The target was a DUF3052 domain-containing protein from Actinomycetes, with this sequence: MVQEFGYDDDVDERLRESIAELTGEELVDEDDDGIFDAALLWWRSDDEGDLTDALVDVLGSVEGGGAILVLTPKAGREGHVSPSDVAEAATTAGLSQTSAVSAGPDWSGTRLVTPKVNR

The starting design was a 91-residue helical minibinder: SLEEEMEEILEELVRKLAEWFRENGLRERYMEELIDEVLYMFDQGKSYKEILEYAQEFLKSKGVYDSGEFAYIVAIYARKLRKIREKAEEQ

Co-folded model of the target and the binder:
């Protein structure tokens, strides 16, 4: 099951639908108290707060050895977040980056892995 | 009660962090110092970034350069505390 954080009307709806289709289940709202295999975080530079703090909130909902996909607007778009800023926030949150991907025409994805610690 | 639930969560946090310290061979005095400060910073309403940056610097000064597991333990219990407080505030 995958939890979704930072949903708004600017997200890539085709990407969301593709993930839900691959898992066979709808994405779970960020207010859910459960523990998940993975999470999506849509983050823009003009979002309120700090990316590190947002990652810590997300990290707390994901199983050890799970994945977090951080989705940020691509360069040249409003709300763009540089790859180095994502990497820095991930390091402070104790996360390991495994890959960077294009997540469609408007969004960049950074894949992070949570530490393997029993919950 | 809310206070009892929060205390149970904090006790488990302390226990998990202490276990992590022992696995890394750190002196008990350093464990108590860091855990006390982290709990104090939580009580002061410090951000997770501030808390984890402090902890990372402390651990580096003691020769521990990979603190990702420490951060994850903190994140798990920070989330539990936030969720309980949010439910209480909605009452």
């Amino acid at each position: 099951m995958v939890q979704e954080f930072g949903y708004d009307d600017d997200v890539d709806e085709r990407l969301r639908e593709s993930i839900a289709e691959l898992t066979g289940e709808e994405l779970v709202d960020e207010d859910d108290d459960g523990i998940f295999d993975a999470a999506l975080l849509w983050w823009r530079s003009d979002d309120e707060g700090d990316l590190t703090d947002a990652l810590v909130d997300v990290l707390g909902s994901v199983e050890g050895g799970g994945a977090i996909l951080v989705l940020t607007p691509k360069a040249g778009r409003e709300g763009h977040v540089s790859p180095s800023d994502v990497a820095e926030a991930a390091t402070t949150a104790g996360l390991s980056q495994t890959s960077a991907v294009s997540a469609g025409p408007d969004w960049s994805g950074t894949r992070l892995v949570t530490p393997k610690v029993n919950r | 009660s809310l206070e009892e639930e929060m205390e149970e969560i904090l006790e488990e946090l302390v226990r998990k962090l202490a276990e992590w310290f022992r696995e890394n061979g750190l002196r008990e005095r350093y464990m108590e110092e860091l855990i006390d400060e982290v709990l104090y910073m939580f009580d002061q309403g410090k951000s997770y970034k501030e808390i984890l940056e402090y902890a990372q610097e402390f651990l580096k000064s003691k020769g521990v350069y990979d603190s990702g597991e420490f951060a994850y333990i903190v994140a798990i219990y920070a989330r539990k505390l936030r969720k309980i407080r949010e439910k209480a505030e909605e009452q």

The site combined a helical stretch of the target, carrying Thr52, Asp53, Val56, Asp57 and Leu59, with a second helix at Thr91 and Thr92 and a loop running through Pro115 and Val117. The binder met it with helices 3 and 4. All structures here were computed, and effects on binding were judged by a model, without any experiment. Each round edited the best design so far, called the parent.

## Round 1: A71G

Ala71, in binder helix 4, lightly brushed the target's Leu59, Ala93 and Gly94. With glycine there, predicted affinity was far lower, and the parent stayed. The model could no longer place the binder reliably. Glycine removes a methyl group and makes a helix more flexible, and either effect may have mattered.

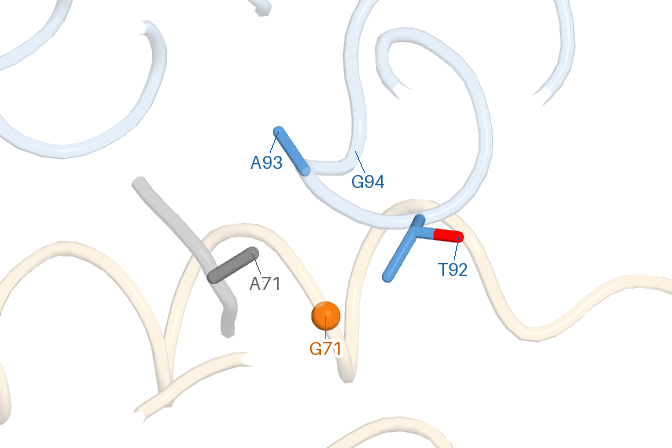
A71G near target Thr92, Ala93 and Gly94, with the old side chain gray, the new one orange and target residues blue. Each close-up shows one of several predicted models, with close polar atoms joined by dashes; the text counts only contacts that most of the models share.

## Round 2: A75I

One helical turn along, the binder's Ala75 rested against target Leu59. The isoleucine variant was a much poorer predicted binder and was dropped. It had no dependable docked structure. Although isoleucine is chemically suited to a leucine neighbor, its branched side chain probably needed more room than this spot offered.

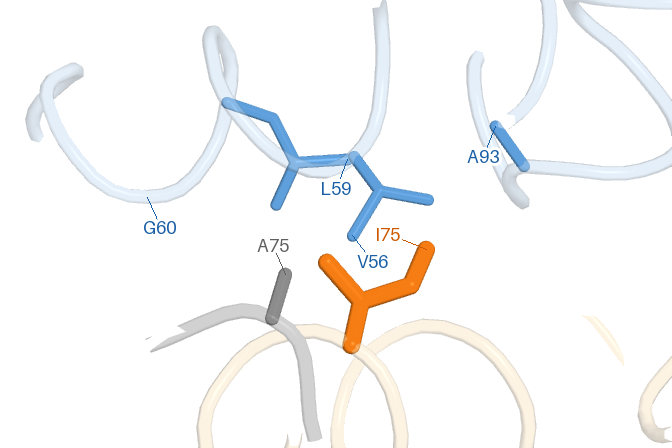
A75I with target Val56, Leu59, Gly60 and Ala93.

## Round 3: K83N

Lys83, farther down binder helix 4, lay against target Asp33. Replacing it with asparagine left predicted affinity about the same, so the parent was retained. The shorter, neutral side chain only grazed Asp33, suggesting that this peripheral contact contributed little.

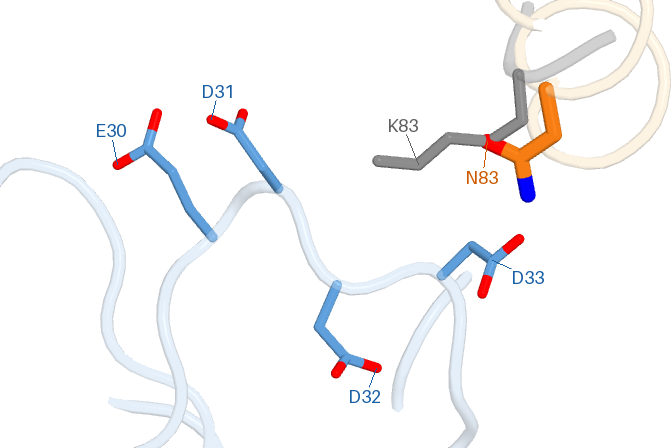
K83N beside target Glu30, Asp31, Asp32 and Asp33.

## Round 4: G68N

The binder's Gly68, early in helix 4, made only glancing contact with target Gly94 and Pro115. The modelled interface improved with asparagine, and G68N was carried forward.

Asn68 packed against Gly94 and hydrogen-bonded to target Ser96. Elsewhere, binder Lys16 gained a hydrogen bond to the backbone of target Asn118, and binder Leu52 settled against Thr92. The binder's Tyr72 picked up target Thr114 while losing its backbone partners Val62 and Gly64. A small polar side chain plausibly filled space that glycine had left open, though the wider rearrangement may also have contributed.

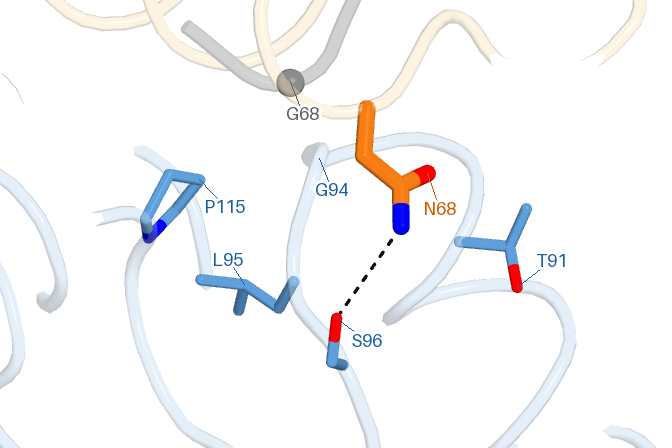
G68N among target Thr91, Gly94, Leu95, Ser96 and Pro115.

## Round 5: A71R

In the new parent, Ala71 sat just within reach of target Thr92, Ala93 and Gly94. Arginine lowered predicted affinity sharply and was not kept. No reliable binding arrangement emerged. A long, charged side chain probably could not fit so close to the target's backbone. Taken with the glycine result, this suggested a position needing something small that also supports a helix.

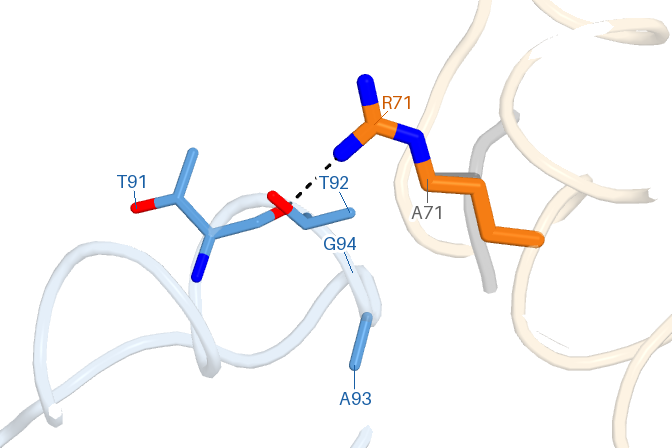
A71R with target Thr91, Thr92, Ala93 and Gly94.

## Round 6: Y48F

Tyr48, at the start of binder helix 3, packed against target Asp53 and Val56 and used its own backbone to hydrogen-bond to Asp53. Phenylalanine made a poorer predicted binder, leaving the parent in place.

Phe48 kept the backbone bond and the Val56 contact but no longer packed on Asp53, and binder Ile76 lost touch with Leu59. Phenylalanine lacks only tyrosine's hydroxyl, so that polar tip may suit this partly acidic surface, although no specific bond accounted for it.

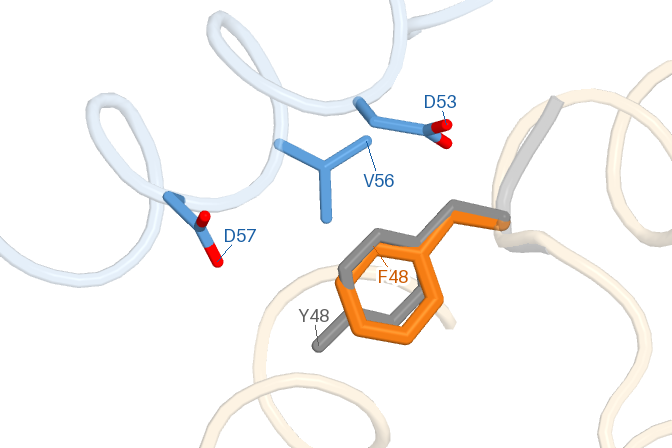
Y48F beside target Asp53, Val56 and Asp57.

## Round 7: Y72A

The ring of Tyr72, in binder helix 4, spanned target Leu59, Thr114, Pro115 and Val117. When it was cut back to alanine, the modelled interface deteriorated severely, and the edit was discarded.

Ala72 still reached Pro115 and Val117, but neither Leu59 nor Thr114. Binder Ile76 traded Leu59 for Val117, Arg79 left Val56, and Lys16 lost its bond to Asn118. The large ring apparently bridged two parts of the target in a way that a methyl group could not.

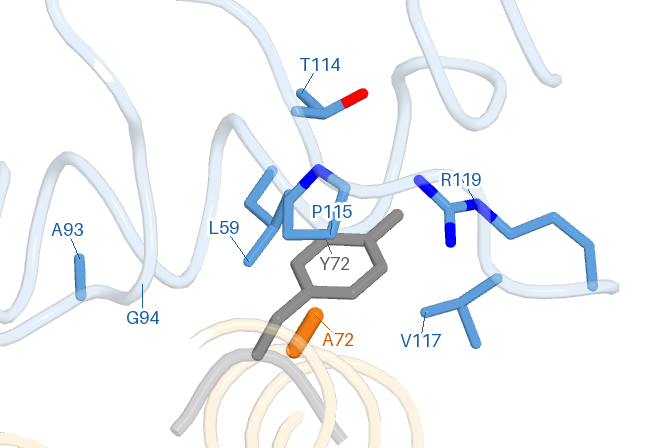
Y72A with target Leu59, Thr114, Pro115, Val117 and neighboring residues.

## Round 8: I76L/R79H

Both positions lay in binder helix 4. Ile76 packed on target Leu59, while Arg79 lay across Val56, Asp57 and Gly60, forming a salt bridge with Asp57 and a hydrogen bond to its backbone. The double variant was a better predicted binder and became the parent.

Leu76 maintained the Leu59 contact. His79 hydrogen-bonded to Asp57 and packed on Asp57 and Gly60, without the salt bridge. Leucine generally favors helices more than isoleucine does, and compact histidine may have suited this shallow surface, but the two contributions could not be separated.

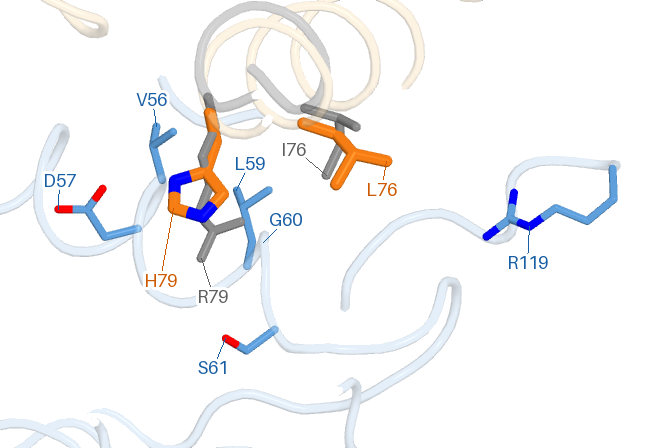
I76L and R79H with target Val56, Asp57, Leu59, Gly60, Ser61 and Arg119.

## Round 9: Y48K/E53Y

In binder helix 3, Tyr48 still lay on target Asp53 and Val56, while Glu53 scarcely reached target Thr92. Predicted affinity was far lower after the two edits, and neither was adopted. The model found no convincing complex. Lysine might seem a good match for an acidic patch, but it lacks a flat ring to lay on Val56. The added bulk at binder position 53 could also have been responsible.

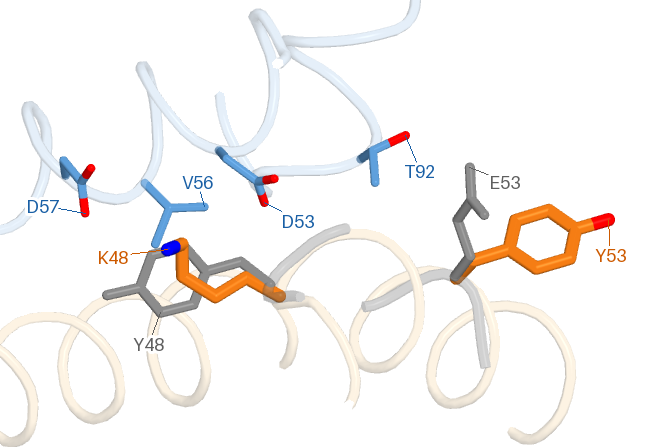
Y48K and E53Y with target Asp53, Val56, Asp57 and Thr92.

## Round 10: Y48F

This edit was now made on the parent carrying Leu76 and His79, where Tyr48 had the same target partners, Asp53 and Val56. The result was a much poorer predicted binder, and tyrosine stayed.

This time Phe48 preserved the tyrosine's contacts, so lost packing on Asp53 could not be the general explanation. Binder Arg82 gained a salt bridge to target Asp57, while binder Glu53 came close to the like-charged target Glu88. That repulsion may have hurt, but the contacts did not fully explain so large a drop.

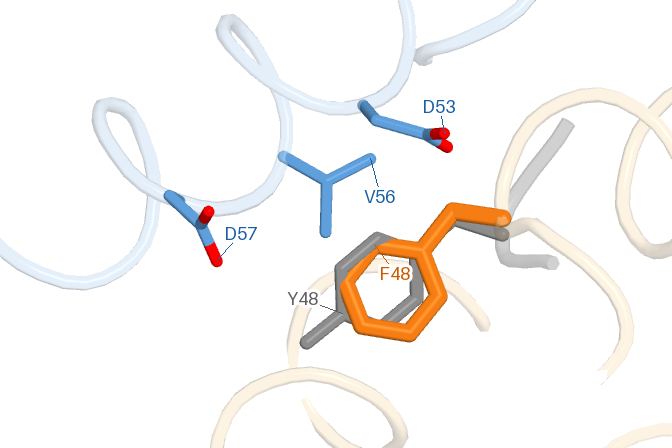
Y48F with target Asp53, Val56 and Asp57.

## Round 11: S47N/Q56S

The binder's Ser47, in the loop before helix 3, was in faint contact with target Asp53. Gln56, within that helix, hydrogen-bonded to the backbone of target Thr91 and Thr92. Together the edits made no appreciable difference to predicted affinity, and the parent was kept.

Asn47 packed against Asp53 and hydrogen-bonded to it. Ser56 had no lasting target contact, and binder Asn68 lost its bond to Ser96. A gain at one end may have offset losses at the other, or none of these bonds may have mattered much.

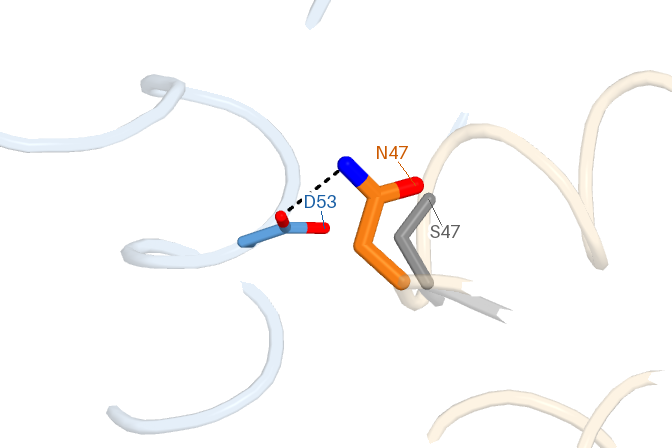
S47N beside target Asp53.

## Round 12: Y48D

Here aspartate replaced the binder's Tyr48 and its ring lying over target Asp53 and Val56. The modelled interface deteriorated drastically, and the edit was rejected. No trustworthy pose remained. Aspartate removed the aromatic surface and would have put a negative charge near the target's Asp53 and Asp57, both likely penalties.

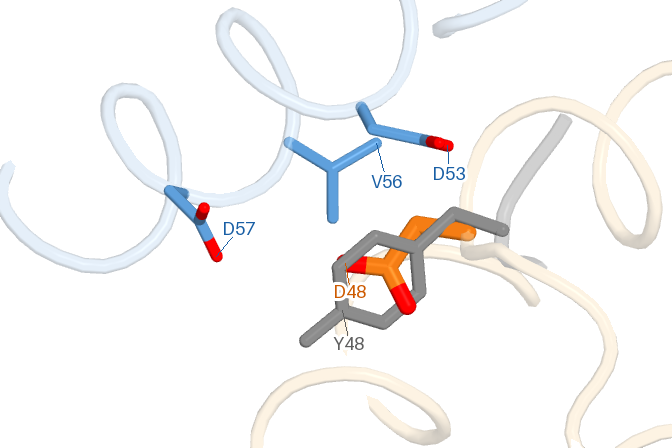
Y48D, with the variant laid onto the parent's pose, near target Asp53, Val56 and Asp57.

## Round 13: K49Y

Lys49, in binder helix 3, formed a salt bridge with target Asp50, packed on Thr52 and hydrogen-bonded through its backbone to Asp53. With tyrosine, predicted affinity fell steeply, so lysine remained. The variant could not be docked with confidence. A rigid, neutral ring cannot replace the charge pairing, and it may also have crowded Thr52.

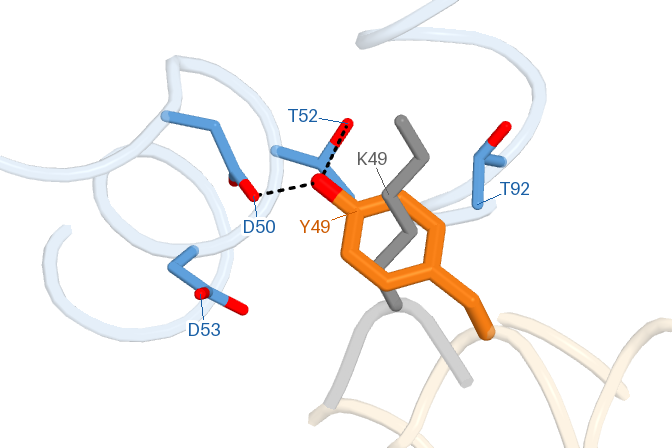
K49Y with target Asp50, Thr52, Asp53 and Thr92.

## Round 14: E53D/Y72A

The binder's Glu53 only skimmed target Thr92, whereas Tyr72 covered Leu59, Gly94, Thr114, Pro115 and Val117. This pair gave a far poorer predicted binder and was set aside. Its placement on the target was uncertain. Since Y72A alone had been very damaging in round 7, losing the ring was probably enough, and the effect of E53D remained unknown.

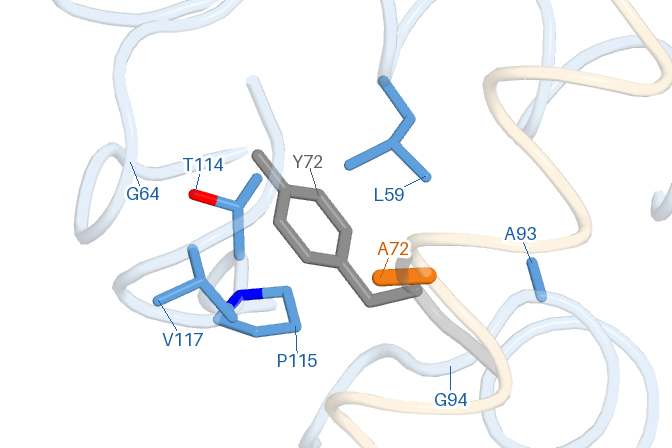
Y72A amid target Leu59, Gly94, Thr114, Pro115, Val117 and their neighbors.

## Round 15: L76W

Leu76, in binder helix 4, leaned on target Leu59. The modelled interface was about as good with tryptophan, and the parent went unchanged. Trp76 touched both Leu59 and Arg119, while binder Ile73 lost its contact with Val117. This position seemed to have room for a large hydrophobic group without gaining from it.

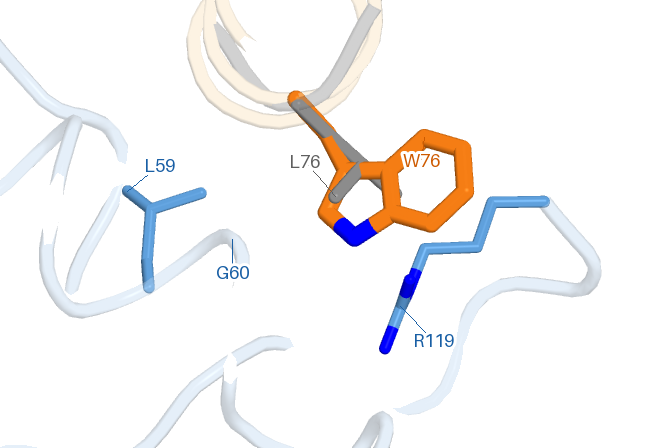
L76W with target Leu59, Gly60 and Arg119.

## Round 16: K16R

From binder helix 1, Lys16 hydrogen-bonded to the backbone of target Asn118. Predicted affinity was lower with arginine, which was not retained. Arg16 made the same bond and carried the same charge, so the contacts offered no explanation for the decline.

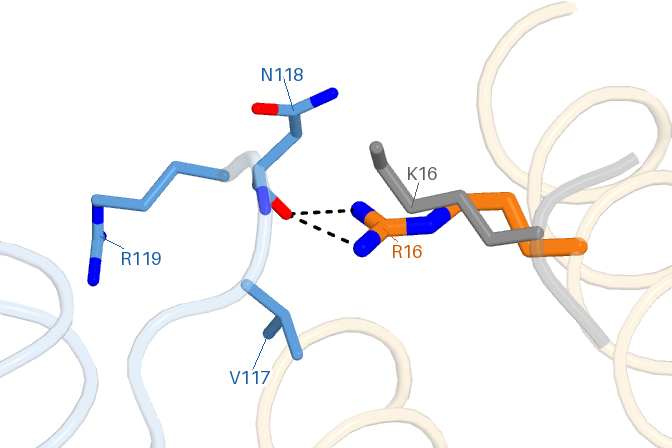
K16R near target Val117, Asn118 and Arg119.

## Round 17: F70V

Phe70 belonged to binder helix 4 but had no persistent contact with the target. Valine gave a better predicted binder, and F70V entered the parent.

Val70 also stayed clear of the target, and binder Asn68 lost its hydrogen bond to Ser96. The contacts therefore did not explain the gain. A smaller residue may have changed how helix 4 sat within the binder. The result also suggested that the Ser96 bond was dispensable.

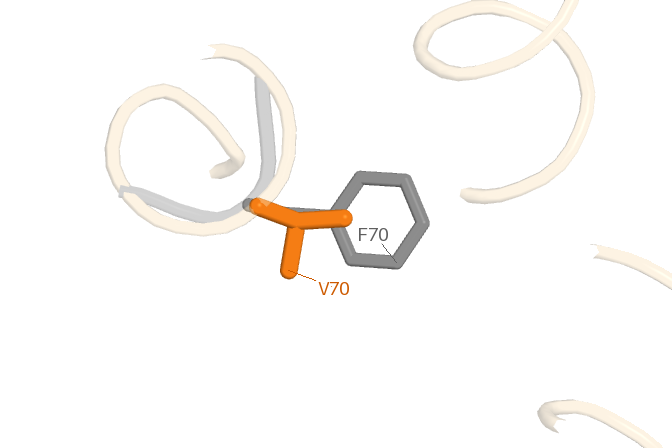
F70V, with no target residue close enough to be drawn.

## Round 18: K16N/Y30D

Binder Lys16 still bonded to the backbone of target Asn118, while Tyr30, in binder helix 2, made no regular target contact. With both replaced, the modelled interface deteriorated greatly, and the parent stood. The model gave no credible bound structure. Asparagine may have been too short to reach Asn118, or aspartate may have disturbed the binder's own fold.

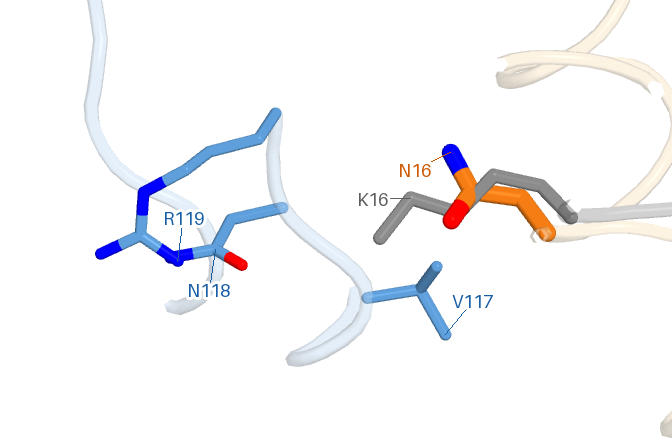
K16N, with the variant laid onto the parent's pose, near target Val117, Asn118 and Arg119.

## Round 19: Y48F/Q56R

In binder helix 3, Tyr48 rested on target Asp53 and Val56, and Gln56 bonded to the backbone of Thr91 and Thr92. The combination had much lower predicted affinity and was not taken forward.

Phe48 kept its backbone bond to Asp53 and packed on Val56 and Thr92, but Arg56 found no stable partner. Binder Ile73 lost Val117, and His79 lost Gly60. Y48F had already been unfavorable alone, so Q56R could not be singled out.

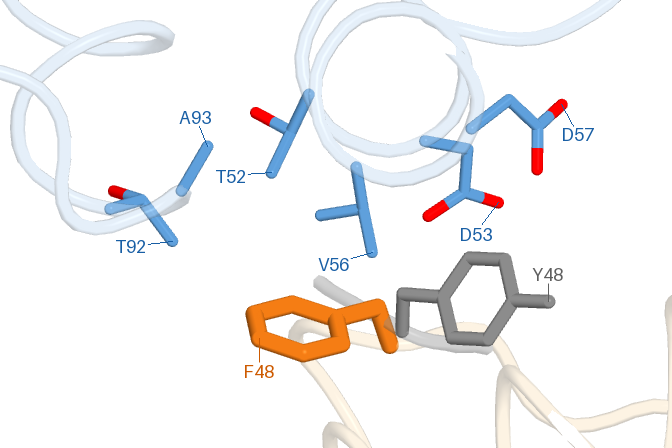
Y48F with target Thr52, Asp53, Val56, Asp57, Thr92 and Ala93.

## The final design

The best design came from round 17 and carried G68N/F70V/I76L/R79H. It was a far better predicted binder than the start, with a confidently modelled interface.

Its sequence was: SLEEEMEEILEELVRKLAEWFRENGLRERYMEELIDEVLYMFDQGKSYKEILEYAQEFLKSKGVYDSNEVAYIVALYAHKLRKIREKAEEQ

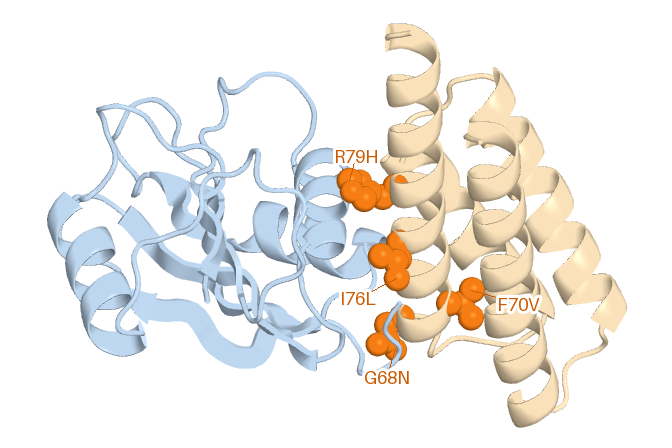
The whole final complex, with the target pale blue, the binder pale orange and side chains that differ from the start as orange spheres.

## What the target wants from a binder

The predictions favored two tyrosines as anchors: binder Tyr48 over target Asp53 and Val56, and binder Tyr72 across Leu59, Thr114, Pro115 and Val117. Beside the first, they favored Lys49 paired with target Asp50. Along helix 4, they favored alanine at 71 and 75, asparagine at 68 against target Gly94, and a hydrophobic residue at 76 on Leu59. Leu76 was favored in combination with His79, which bonded to target Asp57. Away from the main patch, lysine was preferred at binder position 16 and valine at 70, for reasons the contacts left open. Position 83 tolerated change, as did 47 and 56 when edited together.

The changes to avoid, by these predictions, were added bulk at binder positions 71 or 75, glycine at 71, loss of the ring at 72 and exchange of Lys49 for an aromatic residue. Every variant that replaced Tyr48, even with phenylalanine, was a poorer predicted binder.